# Shaping a helical minibinder against YiiM

Our target was YiiM, a MOSC domain-containing protein from Gammaproteobacteria. The site was a mostly loop-built patch of its surface that mixes hydrophobic and charged side chains.

The target sequence was: MIPLKELLAAVPQQGVVQWIGVRPALRADMIVVEEVEARREAGLTGDHARPSPRNSRQVTFIQWEHLAVVSALIGRPLEPQDLRRNIAVSGINLFSLKNRQFQIGDALFETTGWCQPCSRLEERLGKGTFQAMRGHGGITARALNGGVIRLGDSLTVVE

Our starting point was this 93-residue minibinder: MSSSSSSSSRGSSRSRRRRLRRIRRSVAAQLLRALKKGDPENAEALLEYLAQQLGMSIEEIKAYLKEQAKREGVDFESYESFFERVARAVSSS

Nothing here was measured: the structures were computed, and every verdict on binding was inferred from them. A script chose the replacements, always in the binder, and each mutant was built from and compared with the best design so far, which I'll call the incumbent.

## The first helix and the target's acidic residues

Let's begin with I23L/Q30W/N42Y. On the first helix, I23 lay against target V33, and Q30 hydrogen-bonded to the backbone of target D29. On the second, N42 grazed target A25, R27 and A28. Predicted binding deteriorated, and the mutant found no reliable placement. Tryptophan may have been too bulky to take over glutamine's backbone bond.

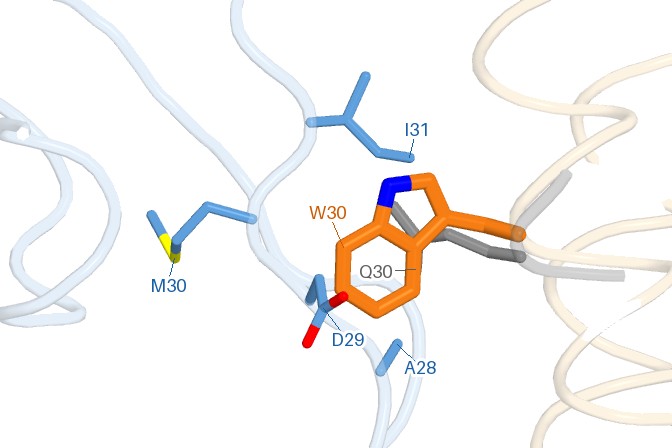
Q30W laid onto the earlier pose near target A28, D29, M30 and I31, with the old side chain gray, the new one orange and the target blue. Throughout, dashed lines are the polar contacts of just the one model drawn; a bond that most other predictions lack is treated as absent in the text.

In R19T/R33W/L46Q, binder R19 and R33 had formed salt bridges with target E34 and D29 respectively, while L46 brushed target P24 and A28. With these replacements, predicted affinity slipped and the docking became uncertain. Neither threonine nor tryptophan can make a salt bridge, but we could not tell which change mattered.

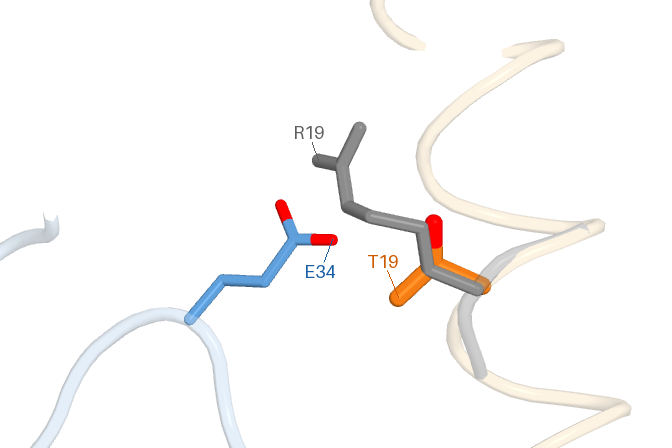
R19T laid onto the earlier pose beside target E34.

Next came R24Q/R33G/A43T. Of the old residues, only R33 had a steady partner, target D29. Against the incumbent, this mutant won on predicted affinity by a wide margin, and it took over. None of the new side chains held the target. Instead the binder shifted: R19 left target E34 for E35, near target R150; I23 settled against target E35; and Q30 moved its backbone bond from target D29 to V32. The bridge from R33 was evidently dispensable, though the contacts did not explain the shift.

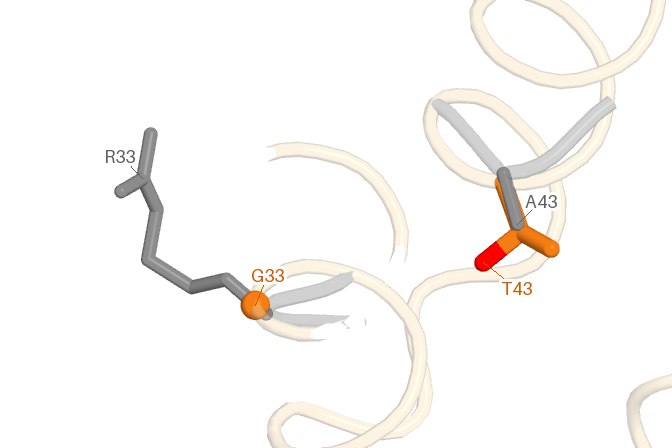
R33G and A43T, with the old binder laid onto the new pose and no target residue close enough to draw.

## The second helix and the surface around target I31

For S26L/A45I/Q53E, binder S26 barely reached target V32, A45 skimmed target P24, A28 and I31, and Q53 rested on target T45 and G46. The prediction put this mutant far behind the incumbent, with no dependable pose. Perhaps branched isoleucine needed more room than position 45 offered.

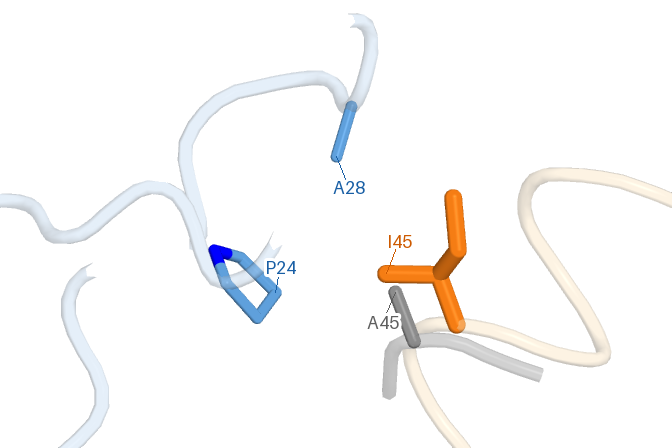
A45I beside target P24 and A28.

Q30N/L46N/Y49L changed Q30, bonded to the backbone of target V32; L46, against target I31; and Y49, spread over target V22, I31, V33 and G46. Modelled binding deteriorated sharply, and no trustworthy complex formed. Asparagine reaches less far than glutamine, and the other replacements probably left hydrophobic surface uncovered.

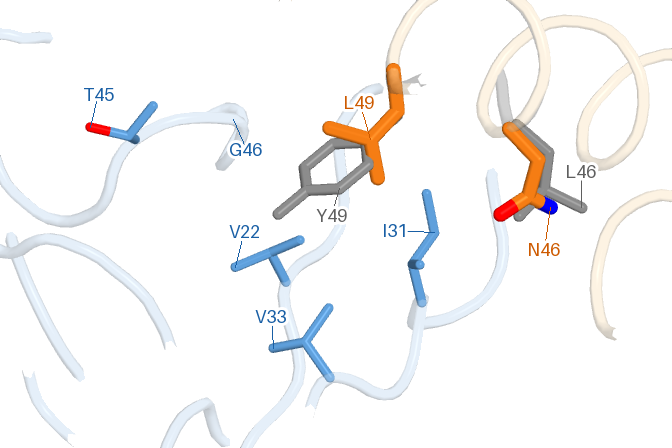
Y49L and L46N laid onto the earlier pose near target V22, I31, V33, T45 and G46.

Now consider R22Y/E41Q/L46V. Binder R22 was paired with target E34, E41 with target R27, and L46 leaned on target I31. Predicted affinity fell steeply, leaving the placement unresolved. The mutant gave up charge pairs on both helices and shortened a hydrophobic side chain, so the cause was ambiguous.

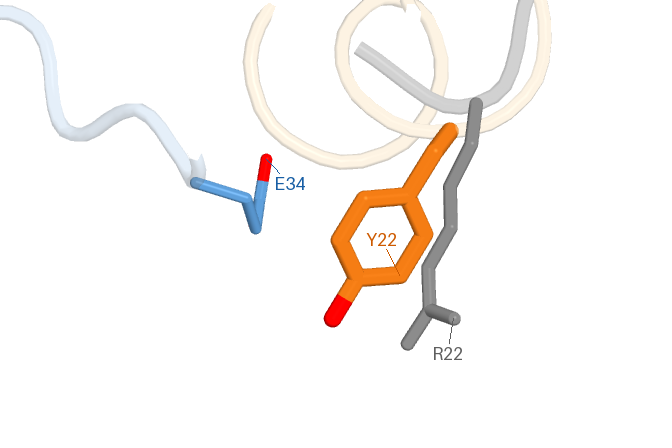
R22Y beside target E34.

In R19F/N42S/A45F, R19 had bridged to target E35, N42 had hydrogen-bonded to both the backbone and side chain of target D29, and A45 had lightly touched target P24, A28 and I31. This mutant lost heavily on predicted affinity and had no convincing pose. Serine was probably too short to reproduce asparagine's bonds, and phenylalanine offered no charge at 19 and much bulk at 45.

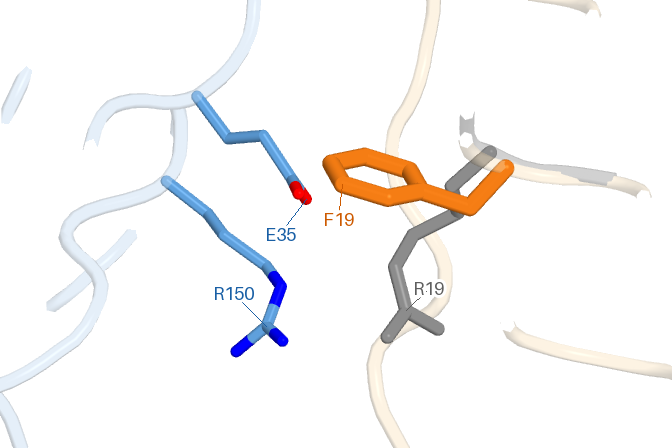
R19F laid onto the earlier pose near target E35 and R150.

R22L/E41Q/Y49F revisited the salt bridges to target E34 and R27, along with the tyrosine covering target V22, I31, V33 and G46. It was expected to finish well behind the incumbent, and its docking was unreliable. Phenylalanine kept the ring, but with charges also removed, we could not blame the missing hydroxyl.

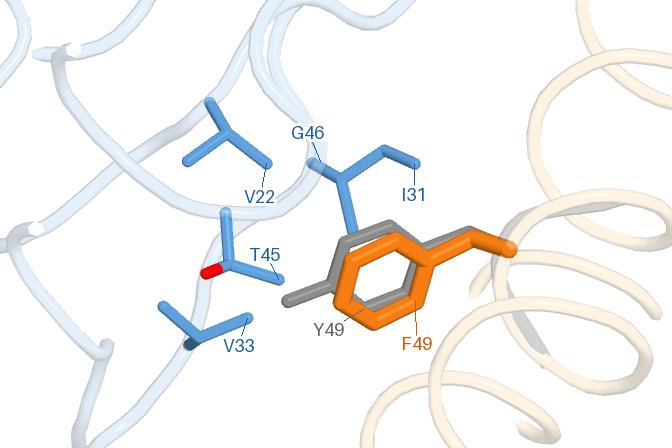
Y49F laid onto the earlier pose near target V22, I31, V33, T45 and G46.

V27A/A45V/L46M altered the binder residues around target I31: V27 and L46 pressed on it, and A45 grazed it. Predicted binding worsened greatly, with no settled pose. All the replacements were nonpolar, which suggested that shape mattered here as well as hydrophobicity.

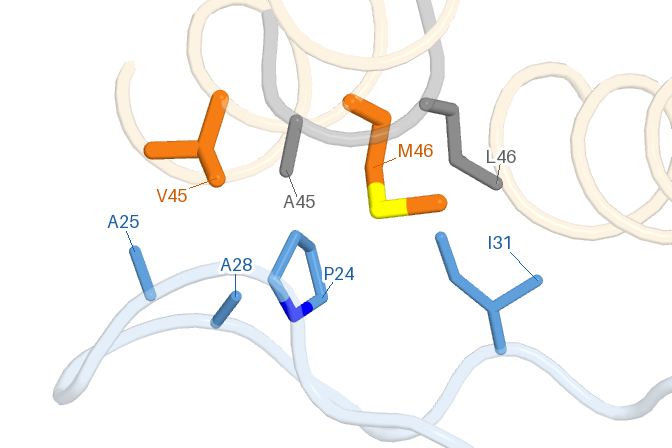
A45V and L46M near target P24, A25, A28 and I31.

With E41Q/A45Q/Y49F, the old contacts were E41's bridge to target R27, A45's light touch near target P24, and Y49's broad cover around target I31. Computed affinity dropped a long way, and the binder could not be placed reliably. Once more, a larger residue at 45 accompanied a loss, consistent with tight space there.

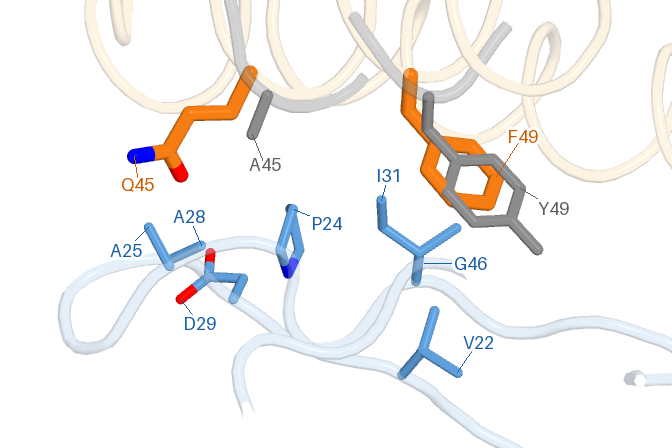
Y49F and A45Q near target V22, P24, A25, A28, I31 and G46.

## Along the target stretch from P24 to E35

Take I23M/L46H/F82L. Binder I23 touched target E35, L46 touched target I31, and F82, on the fourth helix, had no steady target contact. The mutant won on predicted affinity and became the incumbent. M23 stretched across target V33, E34 and E35, H46 kept the contact with I31, and A45 now sat against target P24. Methionine's flexible reach plausibly helped, although it was not tested alone.

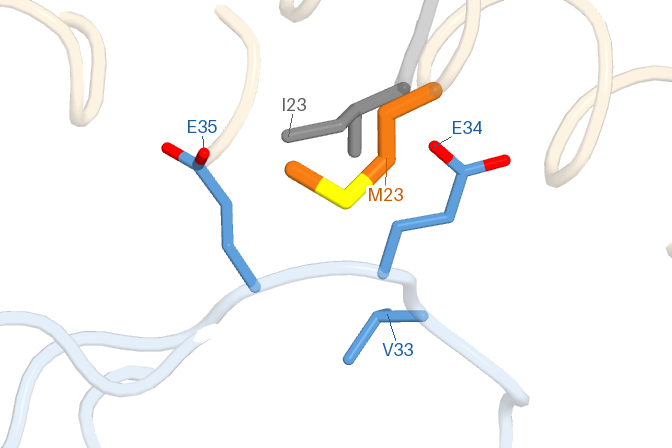
I23M beside target V33, E34 and E35.

For R16K/E41Y/H46F, R16 had no lasting partner, E41 by now only brushed target R27, and H46 lay on target I31. The prediction placed this mutant ahead, and we carried it forward. Y41 packed against target L26 and A28 and hydrogen-bonded to the L26 backbone, while F46 covered target P24, D29 and I31. Tyrosine likely suited this loop because it offers both a flat surface and a hydroxyl, but the credit could not be divided.

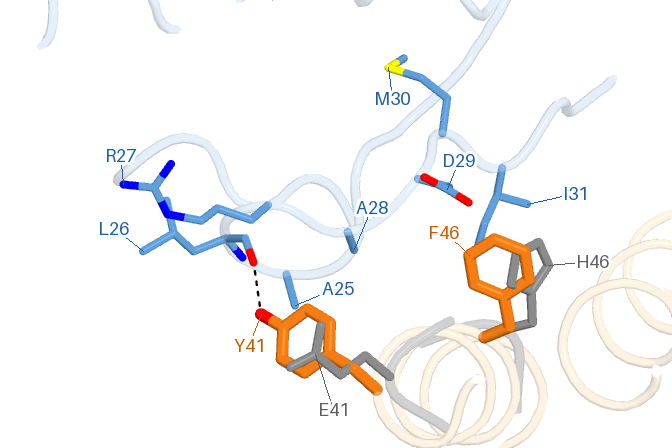
H46F and E41Y against the target stretch from A25 to I31.

R22M/Q30E/F46V changed the arginine paired with target E34, the glutamine bonded to target V32, and the ring over target P24, D29 and I31. Predicted binding deteriorated badly, and the pose became uncertain. Glutamate cannot donate a hydrogen bond as glutamine can, and the lost charge and ring may have added to the cost.

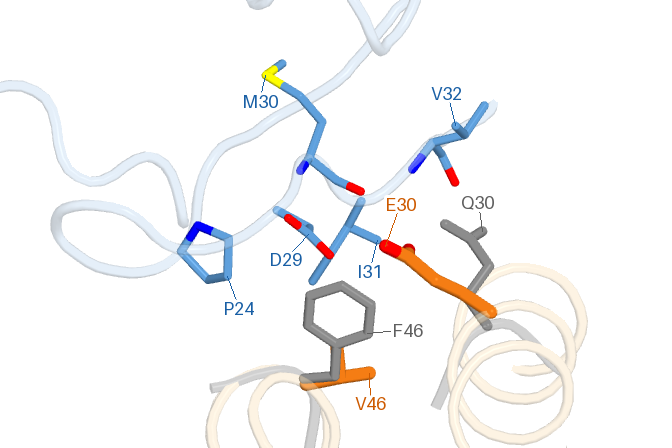
Q30E and F46V laid onto the earlier pose near target P24 and D29 through V32.

In G11D/S26L/F46H, G11 had no regular target contact, S26 grazed target V32, and F46 spanned target P24, D29 and I31. Predicted affinity was essentially preserved, and the incumbent stayed. L26 of the binder picked up target V33 and E34, H46 held only target I31, and D11 had no steady partner. A gain and a loss may have cancelled, or neither may have mattered much.

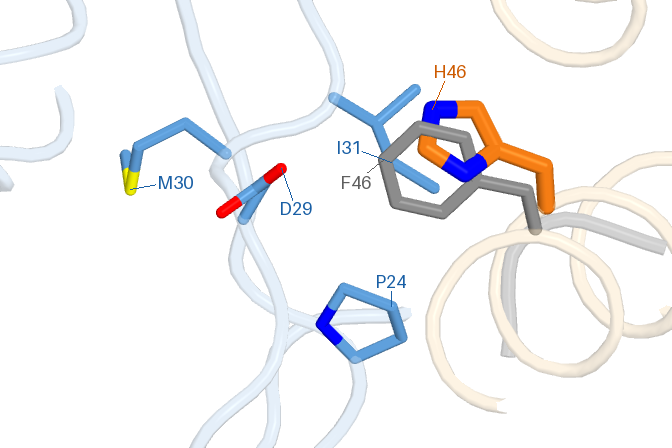
F46H near target P24, D29, M30 and I31.

## The polar contacts on both helices

M23I/Q30I/Y41W replaced M23, on target V33 and E35, together with Q30 and Y41, bonded to the backbones of target V32 and L26 respectively. It lost by a large margin on predicted affinity and lacked a credible pose. Isoleucine's side chain makes no hydrogen bonds, and tryptophan's donor sits differently from tyrosine's, so both backbone bonds may have gone.

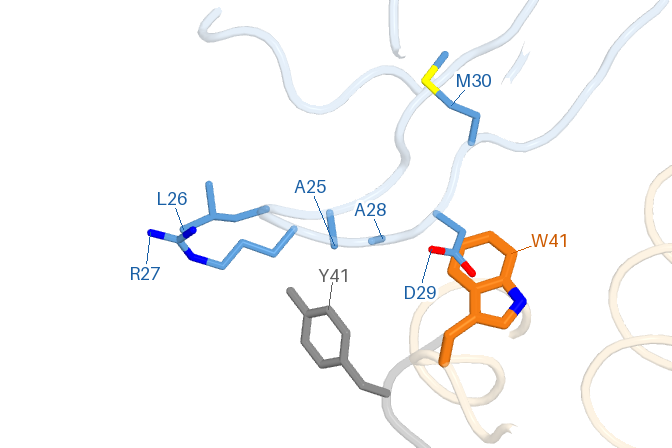
Y41W laid onto the earlier pose along target A25 through M30.

For R22N/F46Y/Q53Y, R22 had bridged to target E34, F46 had covered target P24, D29 and I31, and Q53 had touched target G46. The mutant was expected to come out behind the incumbent. Y46 kept that cover and added a bond to the backbone of target M30, and Y53 reached target T45 and G46, but N22 lost its hold. The missing salt bridge probably outweighed the additions.

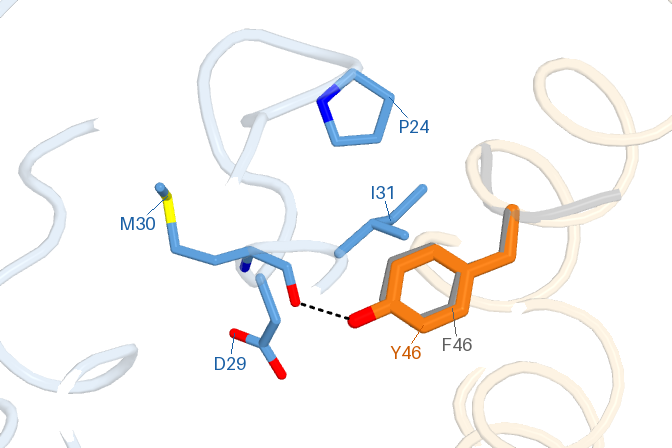
F46Y near target P24, D29, M30 and I31.

R22F/Q30S/Q53N changed the binder's contacts with target E34, V32 and G46, in that order. Modelled binding fell off severely, with no dependable docking. Position 22 was again uncharged, and the shorter polar residues may not have reached their partners.

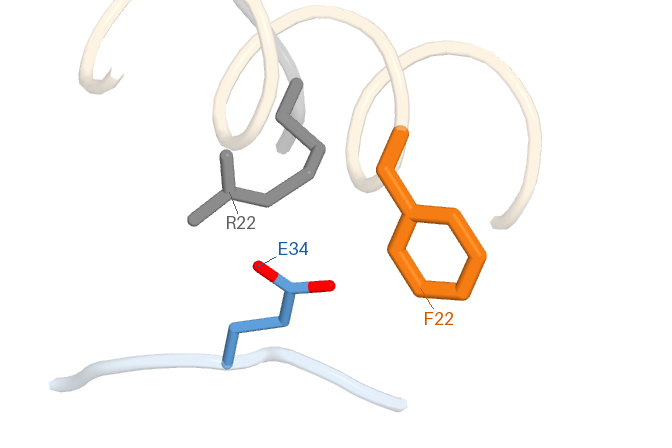
R22F beside target E34.

In R19G/K37D/Y41L, R19 had paired with target E35, K37 had skimmed target D29, and Y41 had lain on target L26 and A28. Predicted affinity dropped markedly. G19 and D37 made no steady contact, while L41 packed against target R27 and A28 without the backbone bond. Losing that bond and the salt bridge together was the likely reason.

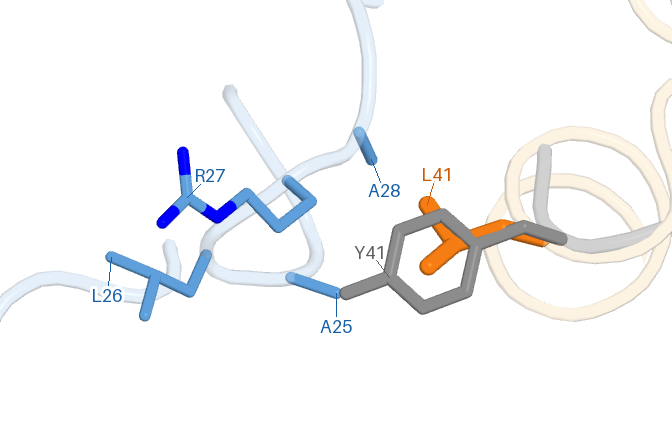
Y41L near target A25, L26, R27 and A28.

## What the target asked for

The best design was the incumbent established by R16K/E41Y/H46F. It had a confidently modelled interface and was predicted to bind far better than the start.

Its sequence was: MSSSSSSSSRGSSRSKRRRLRRMQRSVAAQLLGALKKGDPYNTEAFLEYLAQQLGMSIEEIKAYLKEQAKREGVDFESYESLFERVARAVSSS

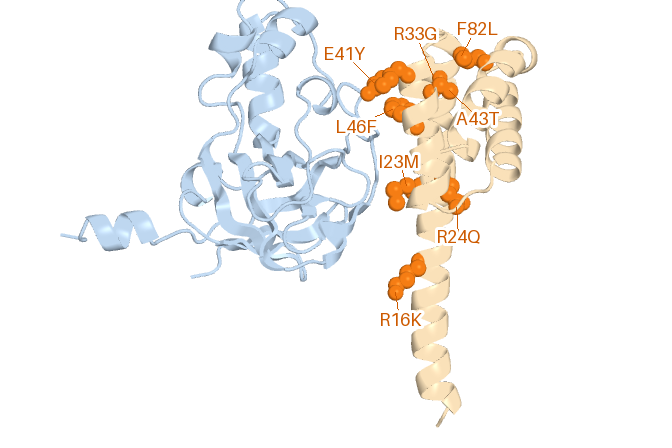
The final complex, with the target pale blue, the binder pale orange and side chains that differ from the start as orange spheres.

Because replacements came in groups, treat these preferences as inferences. On the first helix, the predictions favored arginines at 19 and 22, facing target E35 and E34, and glutamine at 30 for the backbone of target V32. They also favored methionine at 23 across target V33 and E35, and valine at 27 against target I31.

On the second helix, they favored tyrosine at 41 for the backbone of target L26, asparagine at 42 for target D29, and a small alanine at 45 beside target P24. Position 46 did best with a ring over target I31, either phenylalanine or histidine. Tyrosine at 49 covered the hydrophobic patch of target V22, I31 and V33, with glutamine at 53 resting on target G46.

What the predictions disfavored was removing the charge at 19 or 22, replacing Q30 or Y49, enlarging A45, or putting a small or flexible residue in place of the larger hydrophobic contact at 46. Extra contacts elsewhere were no guarantee of a better design.